# Reading a nanobody interface on a ribosomal subunit interface protein

A lone tyrosine stands out among the mostly polar side chains of a site built from strands and nearby loops. The site belongs to the target, a ribosomal subunit interface protein from the Parcubacteria group, or possibly one domain of it.

Target sequence: MNITIQATNFELTEAIKIYIHEKFDAFSRVLERWEKEGPLELKVEVAKTTQHHRHGDVFYAEVTLILPGKTLRAQDTEPDLHKAIDRVKDILHEEIKKYKDKQTV

Starting nanobody: QVQLQESGGGLVQAGGSLRLSCAASGSTVSLSKVTWYRQAPGKQREWVATMTSMGHALYASSVEGRFTLSRDNAKNTVYLQMNSLKPEDTAVYYCNLWAGNSDYWGQGTQVTVSS

Predicted structure:
Amino acid sequence: MNITIQATNFELTEAIKIYIHEKFDAFSRVLERWEKEGPLELKVEVAKTTQHHRHGDVFYAEVTLILPGKTLRAQDTEPDLHKAIDRVKDILHEEIKKYKDKQTV
Amino acid sequence: QVQLQESGGGLVQAGGSLRLSCAASGSTVSLSKVTWYRQAPGKQREWVATMTSMGHALYASSVEGRFTLSRDNAKNTVYLQMNSLKPEDTAVYYCNLWAGNSDYWGQGTQVTVSS
């Protein structure tokens, strides 16, 4: 799985890159069947921003996974970057399960 | 290849409005992250607003509530509606598109807000 990461309005440190890779590299095993012709593309976007109902900075995370015949997406906003990443990983995992269930029928 | 054309800049009185456009060719805005930056003379480039790849709008605190992003997929264009303009909004506004692990930049459009 090829993971592309971009950050907006904060520094994308090596520690953050490692965390993102640790969370999403596990999906290569789950999607092994779809990677026979080459690695899948996972796009990760993270940003430091504000929310109308919250004072101070919040973190937005978004992931896009391109699969044959479908694009899976997840997003979340949290006061903590790691939590936003964890939430989008869990949402994407559920979307992957739904996609796989439709392919086996 | 990918080309970006900003437009809609100009001179406006404080309290006025402008709408900036970022028209793309060679890539689609509906699959791309589109970001507005601005740079005043002698200052660092500043993040203004981002339309994410999913189509969510994010704003810097200095412009939230005054500026609004929108996207027209049929015209392959992202708009920045700028209301309640202030002299401190005076800058060259740049459009950036992130697609295919590459950044593309427009030439910039001048916004000047007179008091």
């Amino acid at each position: 799985m090829n993971i592309t990461i971009q950050a907006t309005n904060f520094e994308l440190t090596e520690a953050i890159k490692i965390y993102i890779h640790e969370k999403f590299d596990a999906f290569s095993r789950v999607l092994e069947r779809w990677e026979k012709e080459g690695p899948l593309e996972l796009k990760v976007e993270v940003a430091k921003t504000t929310q109308h109902h919250r004072h101070g900075d919040v973190f937005y995370a978004e992931v896009t996974l391109i699969l044959p015949g479908k694009t899976l997406r997840a997003q979340d906003t949290e006061p903590d970057l790691h939590k936003a990443i964890d939430r989008v990983k869990d949402i994407l995992h559920e979307e992957i399960k739904k996609y796989k269930d439709k392919q086996t029928v | 290849q990918v080309q970006l054309q900003e437009s809609g800049g100009g001179l406006v009185q404080a309290g006025g409005s402008l709408r900036l456009s970022c028209a793309a060719s060679g890539s689609t805005v509906s699959l791309s992250k589109v970001t507005w930056y601005r740079q005043a003379p002698g200052k660092q480039r500043e993040w203004v607003a981002t339309m994410t790849s999913m189509g969510h709008a994010l704003y810097a605190s200095s412009v939230e509530g005054r500026f609004t992003l929108s996207r027209d997929n049929a015209k392959n264009t992202v708009y920045l509606q700028m209301n309640s303009l202030k002299p401190e909004d005076t800058a060259v506004y740049y459009c950036n598109l992130w697609a295919g692990n590459s950044d593309y930049w427009g030439q910039g459009t001048q916004v000047t807000v007179s008091s």

All structures and binding outcomes here are computed, and none is measured. Numbering runs sequentially along each chain rather than by an antibody scheme.

Initially, the binder's CDR2 loop lies against the tyrosine, target Y60, and hydrogen bonds to target E45 and E62. CDR1 and CDR3 reach target Q6 and K43, while framework W47 rests on target T8, N9 and T49. Every substitution is in the binder, and each mutant is made from and compared with the reference, the best design so far.

## CDR2 and its neighbours

Q: What do S53H, M54K and L58N do in CDR2?

A: They are expected to hurt badly, and the mutant has no reliable docking. S53 hydrogen bonds to target K43, E45, E62 and R73, M54 lies against target E62, R73 and Q75, and L58 covers target T49 and Y60. Histidine may crowd the hydrogen bonds, while lysine and asparagine make greasy contacts polar.

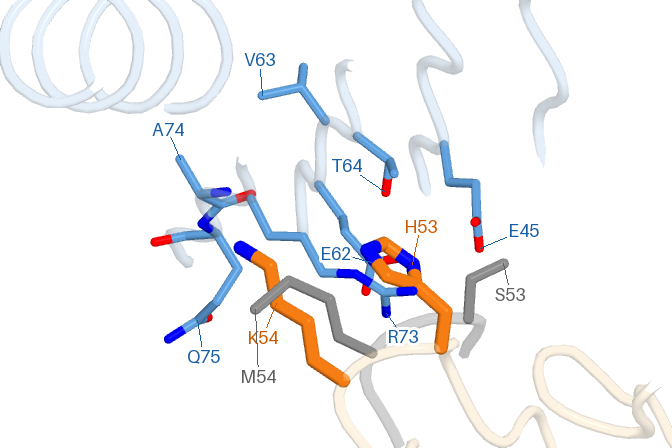
S53H and M54K laid onto the reference pose near target E45, E62 and R73, with old side chains gray, new ones orange and target residues blue. The close-ups each come from a single predicted structure, whose polar contacts are dashed; some don't hold up in repeat predictions, and the text doesn't count them.

Q: How does CDR2 fare with S53T, H56V, A57P and Y59D?

A: This mutant is superior by the score and becomes the reference. T53 keeps a hydroxyl and still bonds to target E45, though the serine's other bonds lapse. V56 retains target Y60 but gives up Q75, and P57, like the alanine, makes no lasting contact. D59 keeps the backbone bond to target T49 and adds a hydrogen bond to target H52, a plausible but unisolated source of the gain.

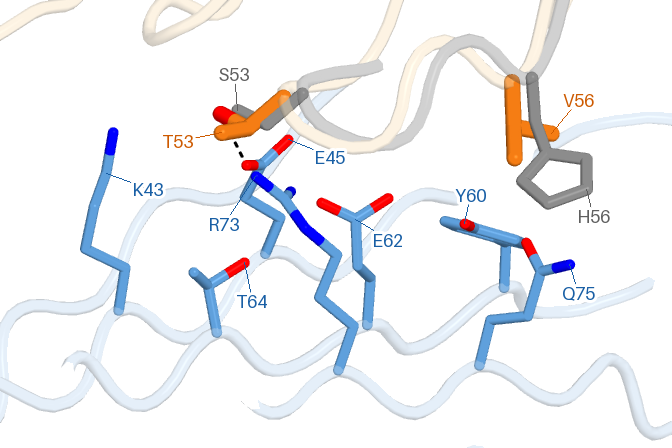
S53T and H56V near target E45, Y60 and Q75.

Q: What follows from T50Y and M54K in CDR2, with D103H in CDR3?

A: The result is far inferior by the score, with no dependable placement. Binder T50 only grazes target T8, and tyrosine may not fit there. Histidine replaces the aspartate that bonds to target Q6, and lysine at 54 again brings positive charge near target R73.

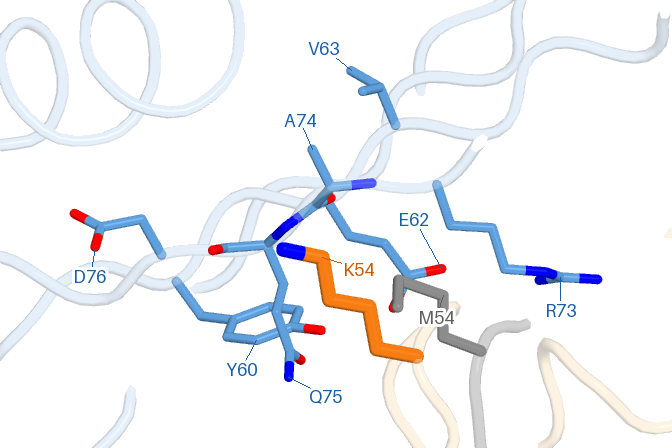
M54K laid onto the reference pose beside target E62, R73 and Q75.

Q: What about T52H, T53Y and M54Y in CDR2, with W98T in CDR3?

A: A large loss is predicted, and the binding mode becomes uncertain. Consecutive rings probably crowd the stretch that bonds to target E45 and E62. Threonine also offers little of the surface that W98 spreads over target I5, Q6, K43 and E45.

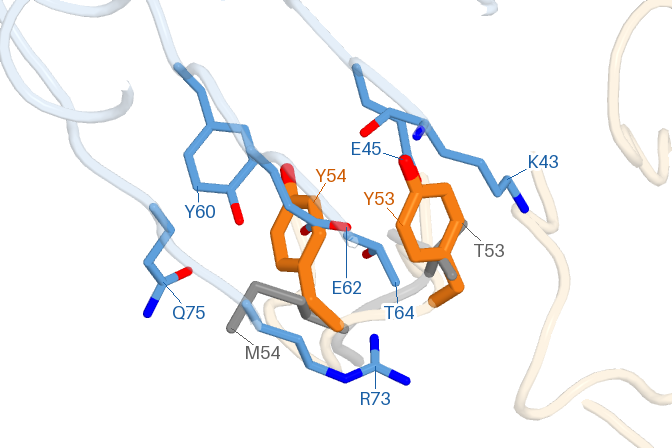
M54Y and T53Y laid onto the reference pose near target E45, E62 and R73.

## The strands around target Q6 and Y60

Q: How do L31T in CDR1, T50N in CDR2, and N101S and D103N in CDR3 compare with the reference?

A: Together they are expected to hurt greatly, leaving no trustworthy pose. L31 bonds to target K43 through its backbone, binder T50 skims target T8, N101 touches target T4, and D103 bonds to target Q6. The new residues could plausibly do similar jobs, so the contacts do not explain the drop.

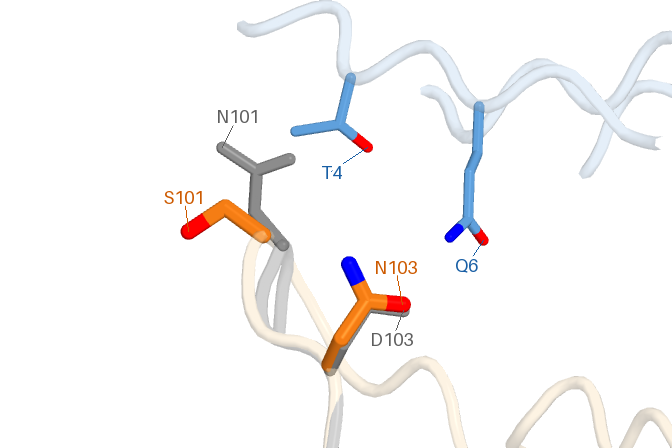
D103N and N101S laid onto the reference pose near target T4 and Q6.

Q: Suppose CDR1 takes K33N, CDR2 takes T50L and T52N, and CDR3 takes W98Q?

A: By the score this is much inferior, and it finds no settled position. K33 reaches target Q6, T8 and E45, a span probably too long for asparagine. Glutamine lacks the broad ring of W98, and the substitutions at 50 and 52 may disturb CDR2 as well.

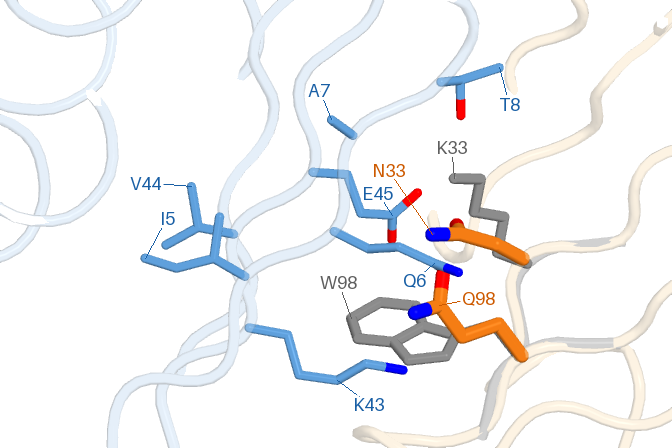
W98Q and K33N laid onto the reference pose near target Q6, T8 and E45.

Q: What is the effect of T52G and D59F in CDR2?

A: The pair is expected to hurt severely, and docking is unreliable. Glycine removes the side chain with which binder T52 touches target Y60 and can bond to target E62. Phenylalanine has no polar group to offer target H52.

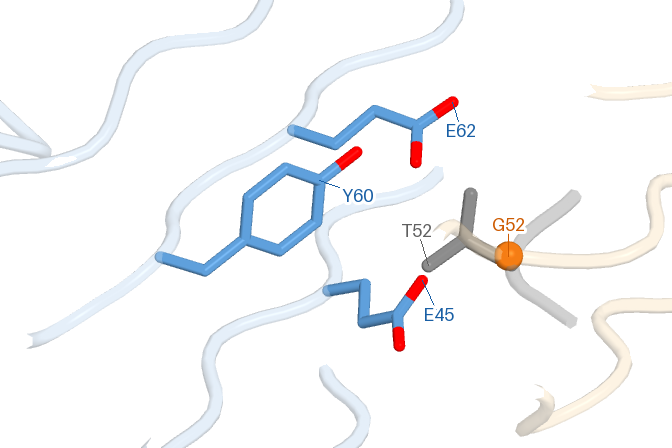
T52G beside target E45, Y60 and E62.

Q: Where do T52V, V56T and L58N in CDR2, plus W98S in CDR3, leave the design?

A: They leave it far inferior by the score, without a convincing complex. Valine keeps threonine's shape but lacks its hydroxyl, while V56 and L58, both against target Y60, turn polar. Serine also strips away the ring at 98. Any of these could contribute.

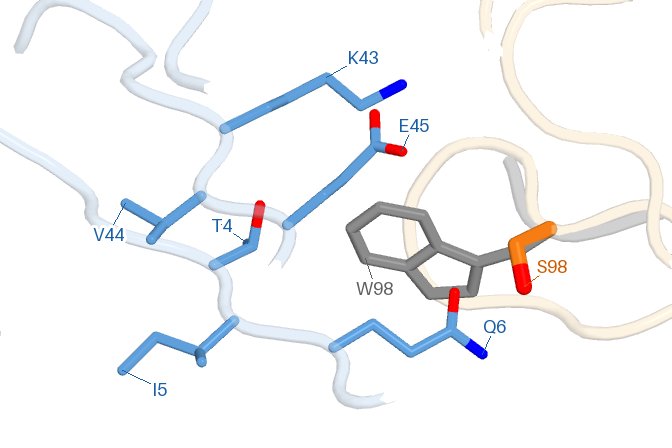
W98S laid onto the reference pose near target Q6, K43 and E45.

Q: What happens with T52V, T53D and M54K in CDR2?

A: Predicted binding falls sharply, and no clear pose emerges. The hydroxyls by target E62 and E45 both go, and aspartate brings negative charge toward those glutamates. Every mutant with M54K has fared poorly, but always alongside other substitutions.

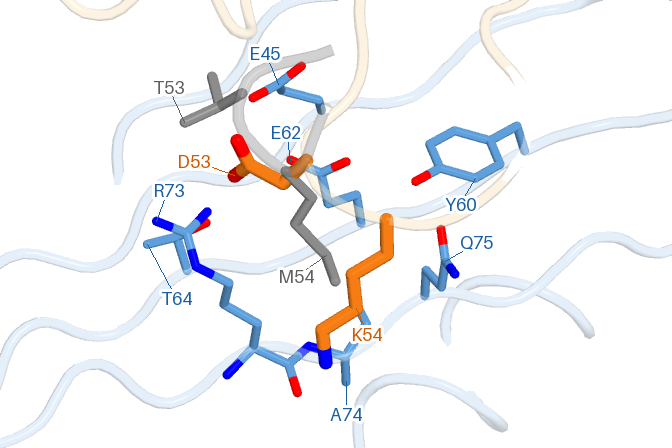
M54K and T53D laid onto the reference pose near target E45, E62 and R73.

Q: And T50G, T52I, T53S and L58A, all in CDR2?

A: This set is expected to hurt a great deal, and its placement is doubtful. Serine at 53 bonds well in the starting design, so suspicion falls elsewhere. Isoleucine has no hydroxyl for target E62, alanine covers less of target Y60, and glycine may loosen the loop's base.

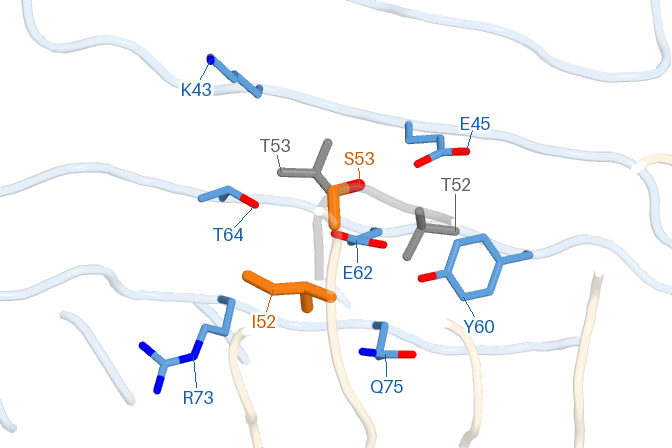
T53S and T52I near target E45, Y60 and E62.

Q: What comes of K33E in CDR1 with V56T in CDR2?

A: The mutant is markedly inferior by the score and lacks a reliable pose. K33 donates hydrogen bonds to target Q6 and T8 and lies against target E45, which would probably repel a glutamate. The added polarity beside target Y60 may also matter.

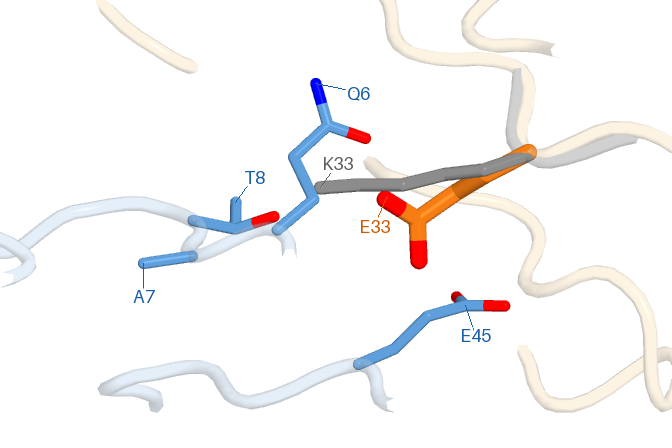
K33E laid onto the reference pose near target Q6, T8 and E45.

Q: How do T52D in CDR2 and W98Y in CDR3 perform?

A: They are expected to hurt heavily, with the docking left unresolved. Tyrosine preserves an aromatic face for target Q6, K43 and E45, though a smaller one. Aspartate puts an acid where binder T52 bonds to target E62, perhaps the harsher change.

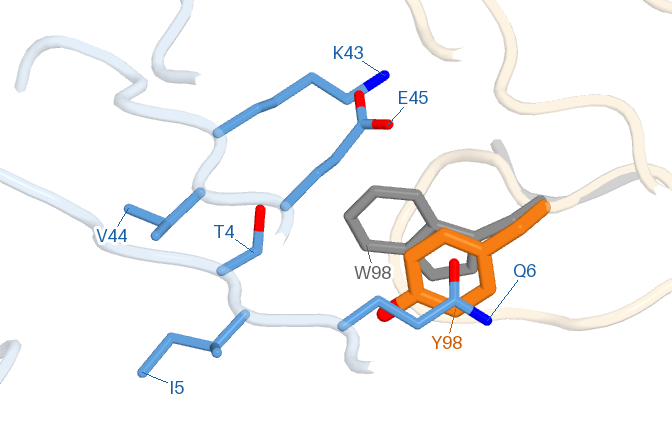
W98Y laid onto the reference pose near target Q6, K43 and E45.

Q: What if T52D comes with M54W and D59L in CDR2?

A: The score puts this mutant far below the reference, and no pose is dependable. Besides the likely repulsion from target E62, rigid tryptophan may not settle where methionine fits against target R73 and Q75. Leucine offers no side-chain bond to target H52.

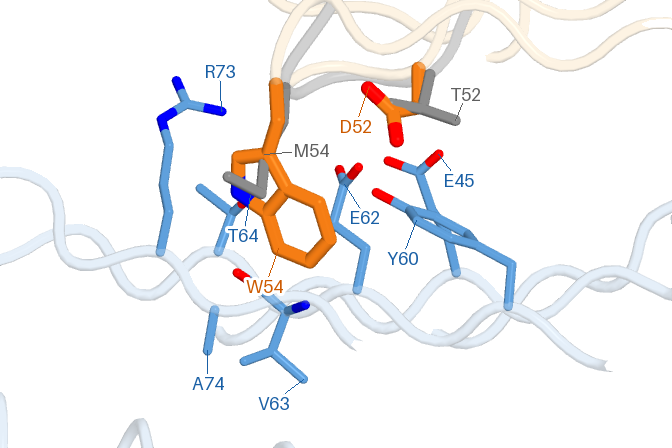
M54W and T52D laid onto the reference pose near target Y60, E62 and R73.

## CDR1, CDR3 and the strand carrying target K43

Q: What do L31T in CDR1 and N101D in CDR3 do?

A: They are expected to help, and both pass into the new reference. T31 keeps the backbone bond to target K43. D101 loses the asparagine's contact with target T4, but binder G100 gains a backbone bond there, suggesting that CDR3 settles differently. L31T is evidently tolerated here, so it is unlikely to explain the earlier loss with T50N, N101S and D103N by itself.

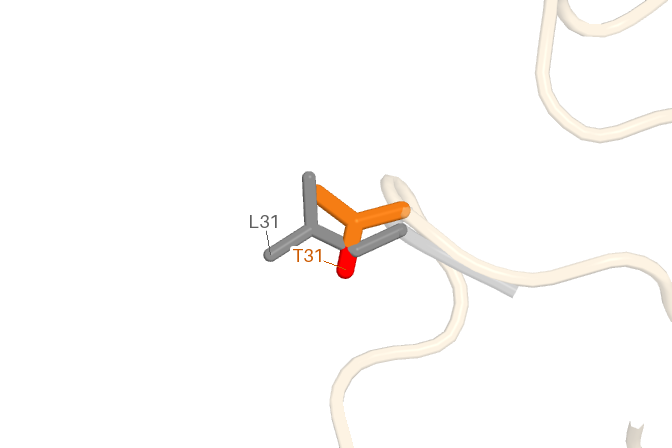
L31T, with no target residue close enough to be drawn.

Q: How does the design respond to T28S in CDR1, with D101R and S102E in CDR3?

A: It is superior by the score, so all three are carried forward. Positions 28 and 102 make no lasting target contact before or after. R101 forms a salt bridge with target E41, and binder A99 gains a backbone bond to target K43. The long, positive arginine is the likeliest contributor, though it is not tested alone.

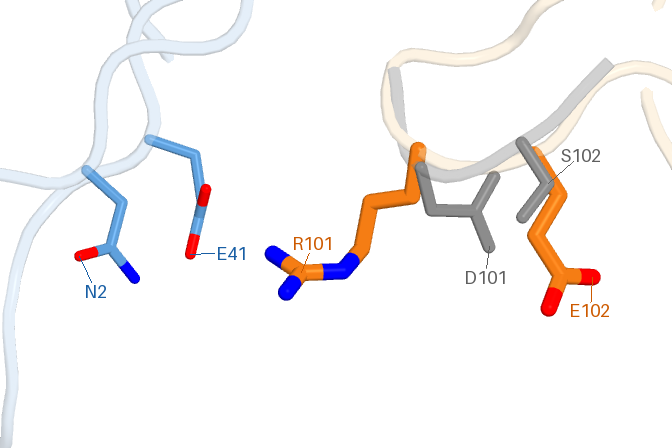
D101R and S102E near target N2 and E41.

## Around target E45 and E62

Q: What results from S32K in CDR1, T53I and L58F in CDR2, and D103E in CDR3?

A: These are expected to hurt considerably, and the complex is no longer well defined. S32 brushes target K43, so lysine brings like charges together. Isoleucine lacks the hydroxyl for target E45. The larger residues at 58 and 103 may also fit less well against target Y60 and Q6, respectively.

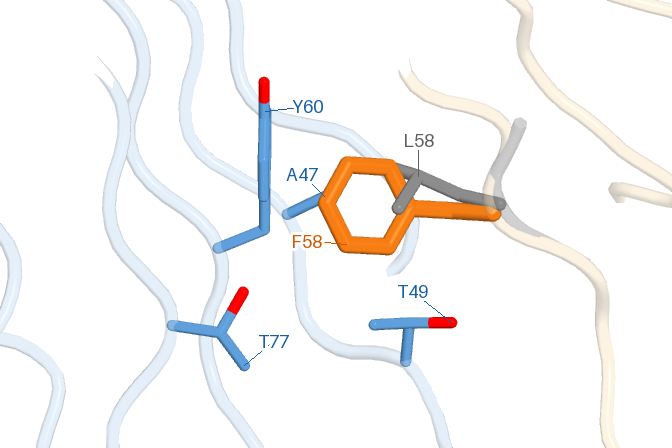
L58F laid onto the reference pose near target A47, T49 and Y60.

Q: What about S30T in CDR1 with T53V, V56L and D59S in CDR2?

A: Far inferior by the score, this mutant has no secure placement. S30 hardly meets target R73, and leucine at 56 stays greasy beside target Y60. More suggestive are valine's missing hydroxyl near target E45 and the loss of the aspartate that bonds to target H52.

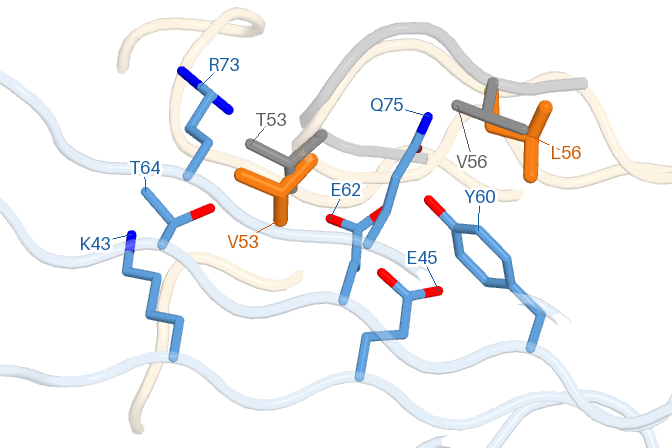
T53V and V56L near target E45, Y60 and E62.

Q: How do S30R in CDR1 and T50P, T53I and D59Q in CDR2 fare?

A: A steep decline is predicted, with no credible docking. Arginine may repel target R73, and proline may distort the strand entering CDR2. The side chains that bond to target E45 and H52 are again both replaced.

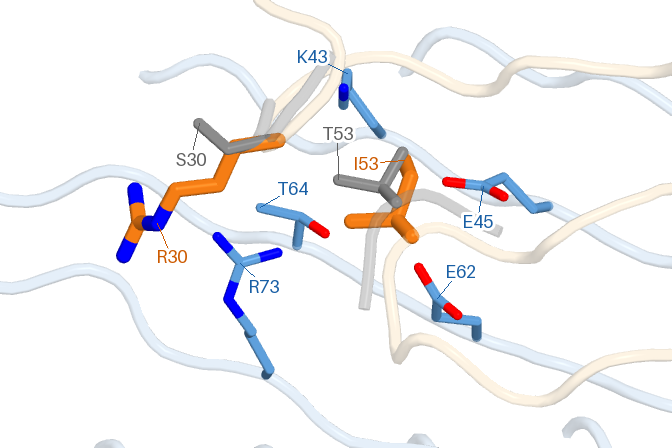
T53I and S30R laid onto the reference pose near target E45, E62 and R73.

Q: What is the outcome of T52F and T53D in CDR2, with A99S in CDR3?

A: The combination is expected to hurt substantially. F52 rests on target E45, A47 and Y60 but loses the bond to E62. D53 gains a salt bridge with target K43, yet sits close to the like charges of target E45 and E62. S99 only skims target K43, without the former backbone bond. Binder W47 and D59 lose contacts with target T49, and K33 no longer packs against target Q6, suggesting that the whole binder shifts.

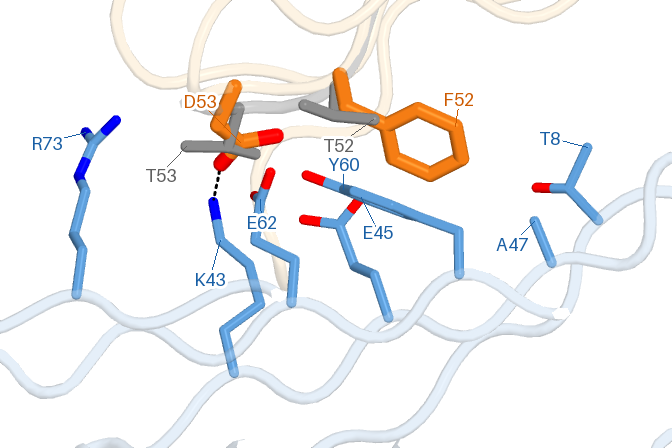
T53D and T52F near target K43, E45, Y60 and E62.

## The whole interface

The best design carries T28S, L31T, S53T, H56V, A57P, Y59D, N101R and S102E. It is far superior to the start by the score, and its interface is predicted with confidence.

Final nanobody: QVQLQESGGGLVQAGGSLRLSCAASGSSVSTSKVTWYRQAPGKQREWVATMTTMGVPLDASSVEGRFTLSRDNAKNTVYLQMNSLKPEDTAVYYCNLWAGREDYWGQGTQVTVSS

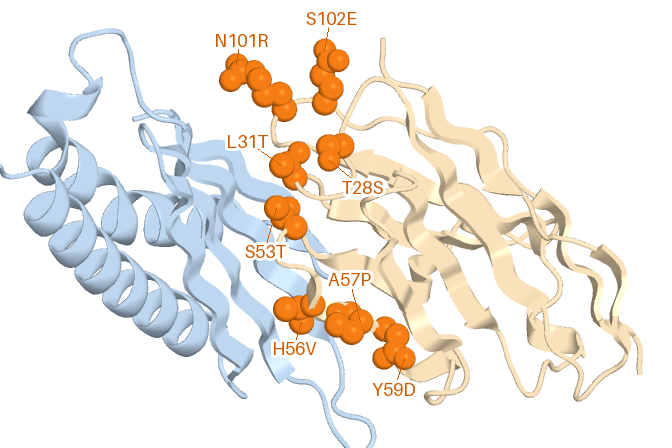
The final complex, with the target pale blue, the binder pale orange and side chains that differ from the start as orange spheres.

Because substitutions always come in groups, the preferences at single positions are inferences. The predictions favor small hydroxyl residues at binder 52 and 53, facing target E62 and E45, with flexible methionine at 54 and aliphatic residues at 56 and 58 against target Y60. Around target Q6 they favor lysine at 33, tryptophan at 98 and aspartate at 103. At the edges, they favor aspartate at 59 for target H52 and arginine at 101 for target E41. Framework W47 and the backbone bonds from 31, 99 and 100 support the final pose.

The predictions disfavor acids facing the target's glutamates, bulky rings at 52 to 54, loss of the hydroxyls at 52 and 53, and a smaller residue at 98. Every mutant that replaces binder T50 also fares poorly, so that threonine is best kept despite its slight contact.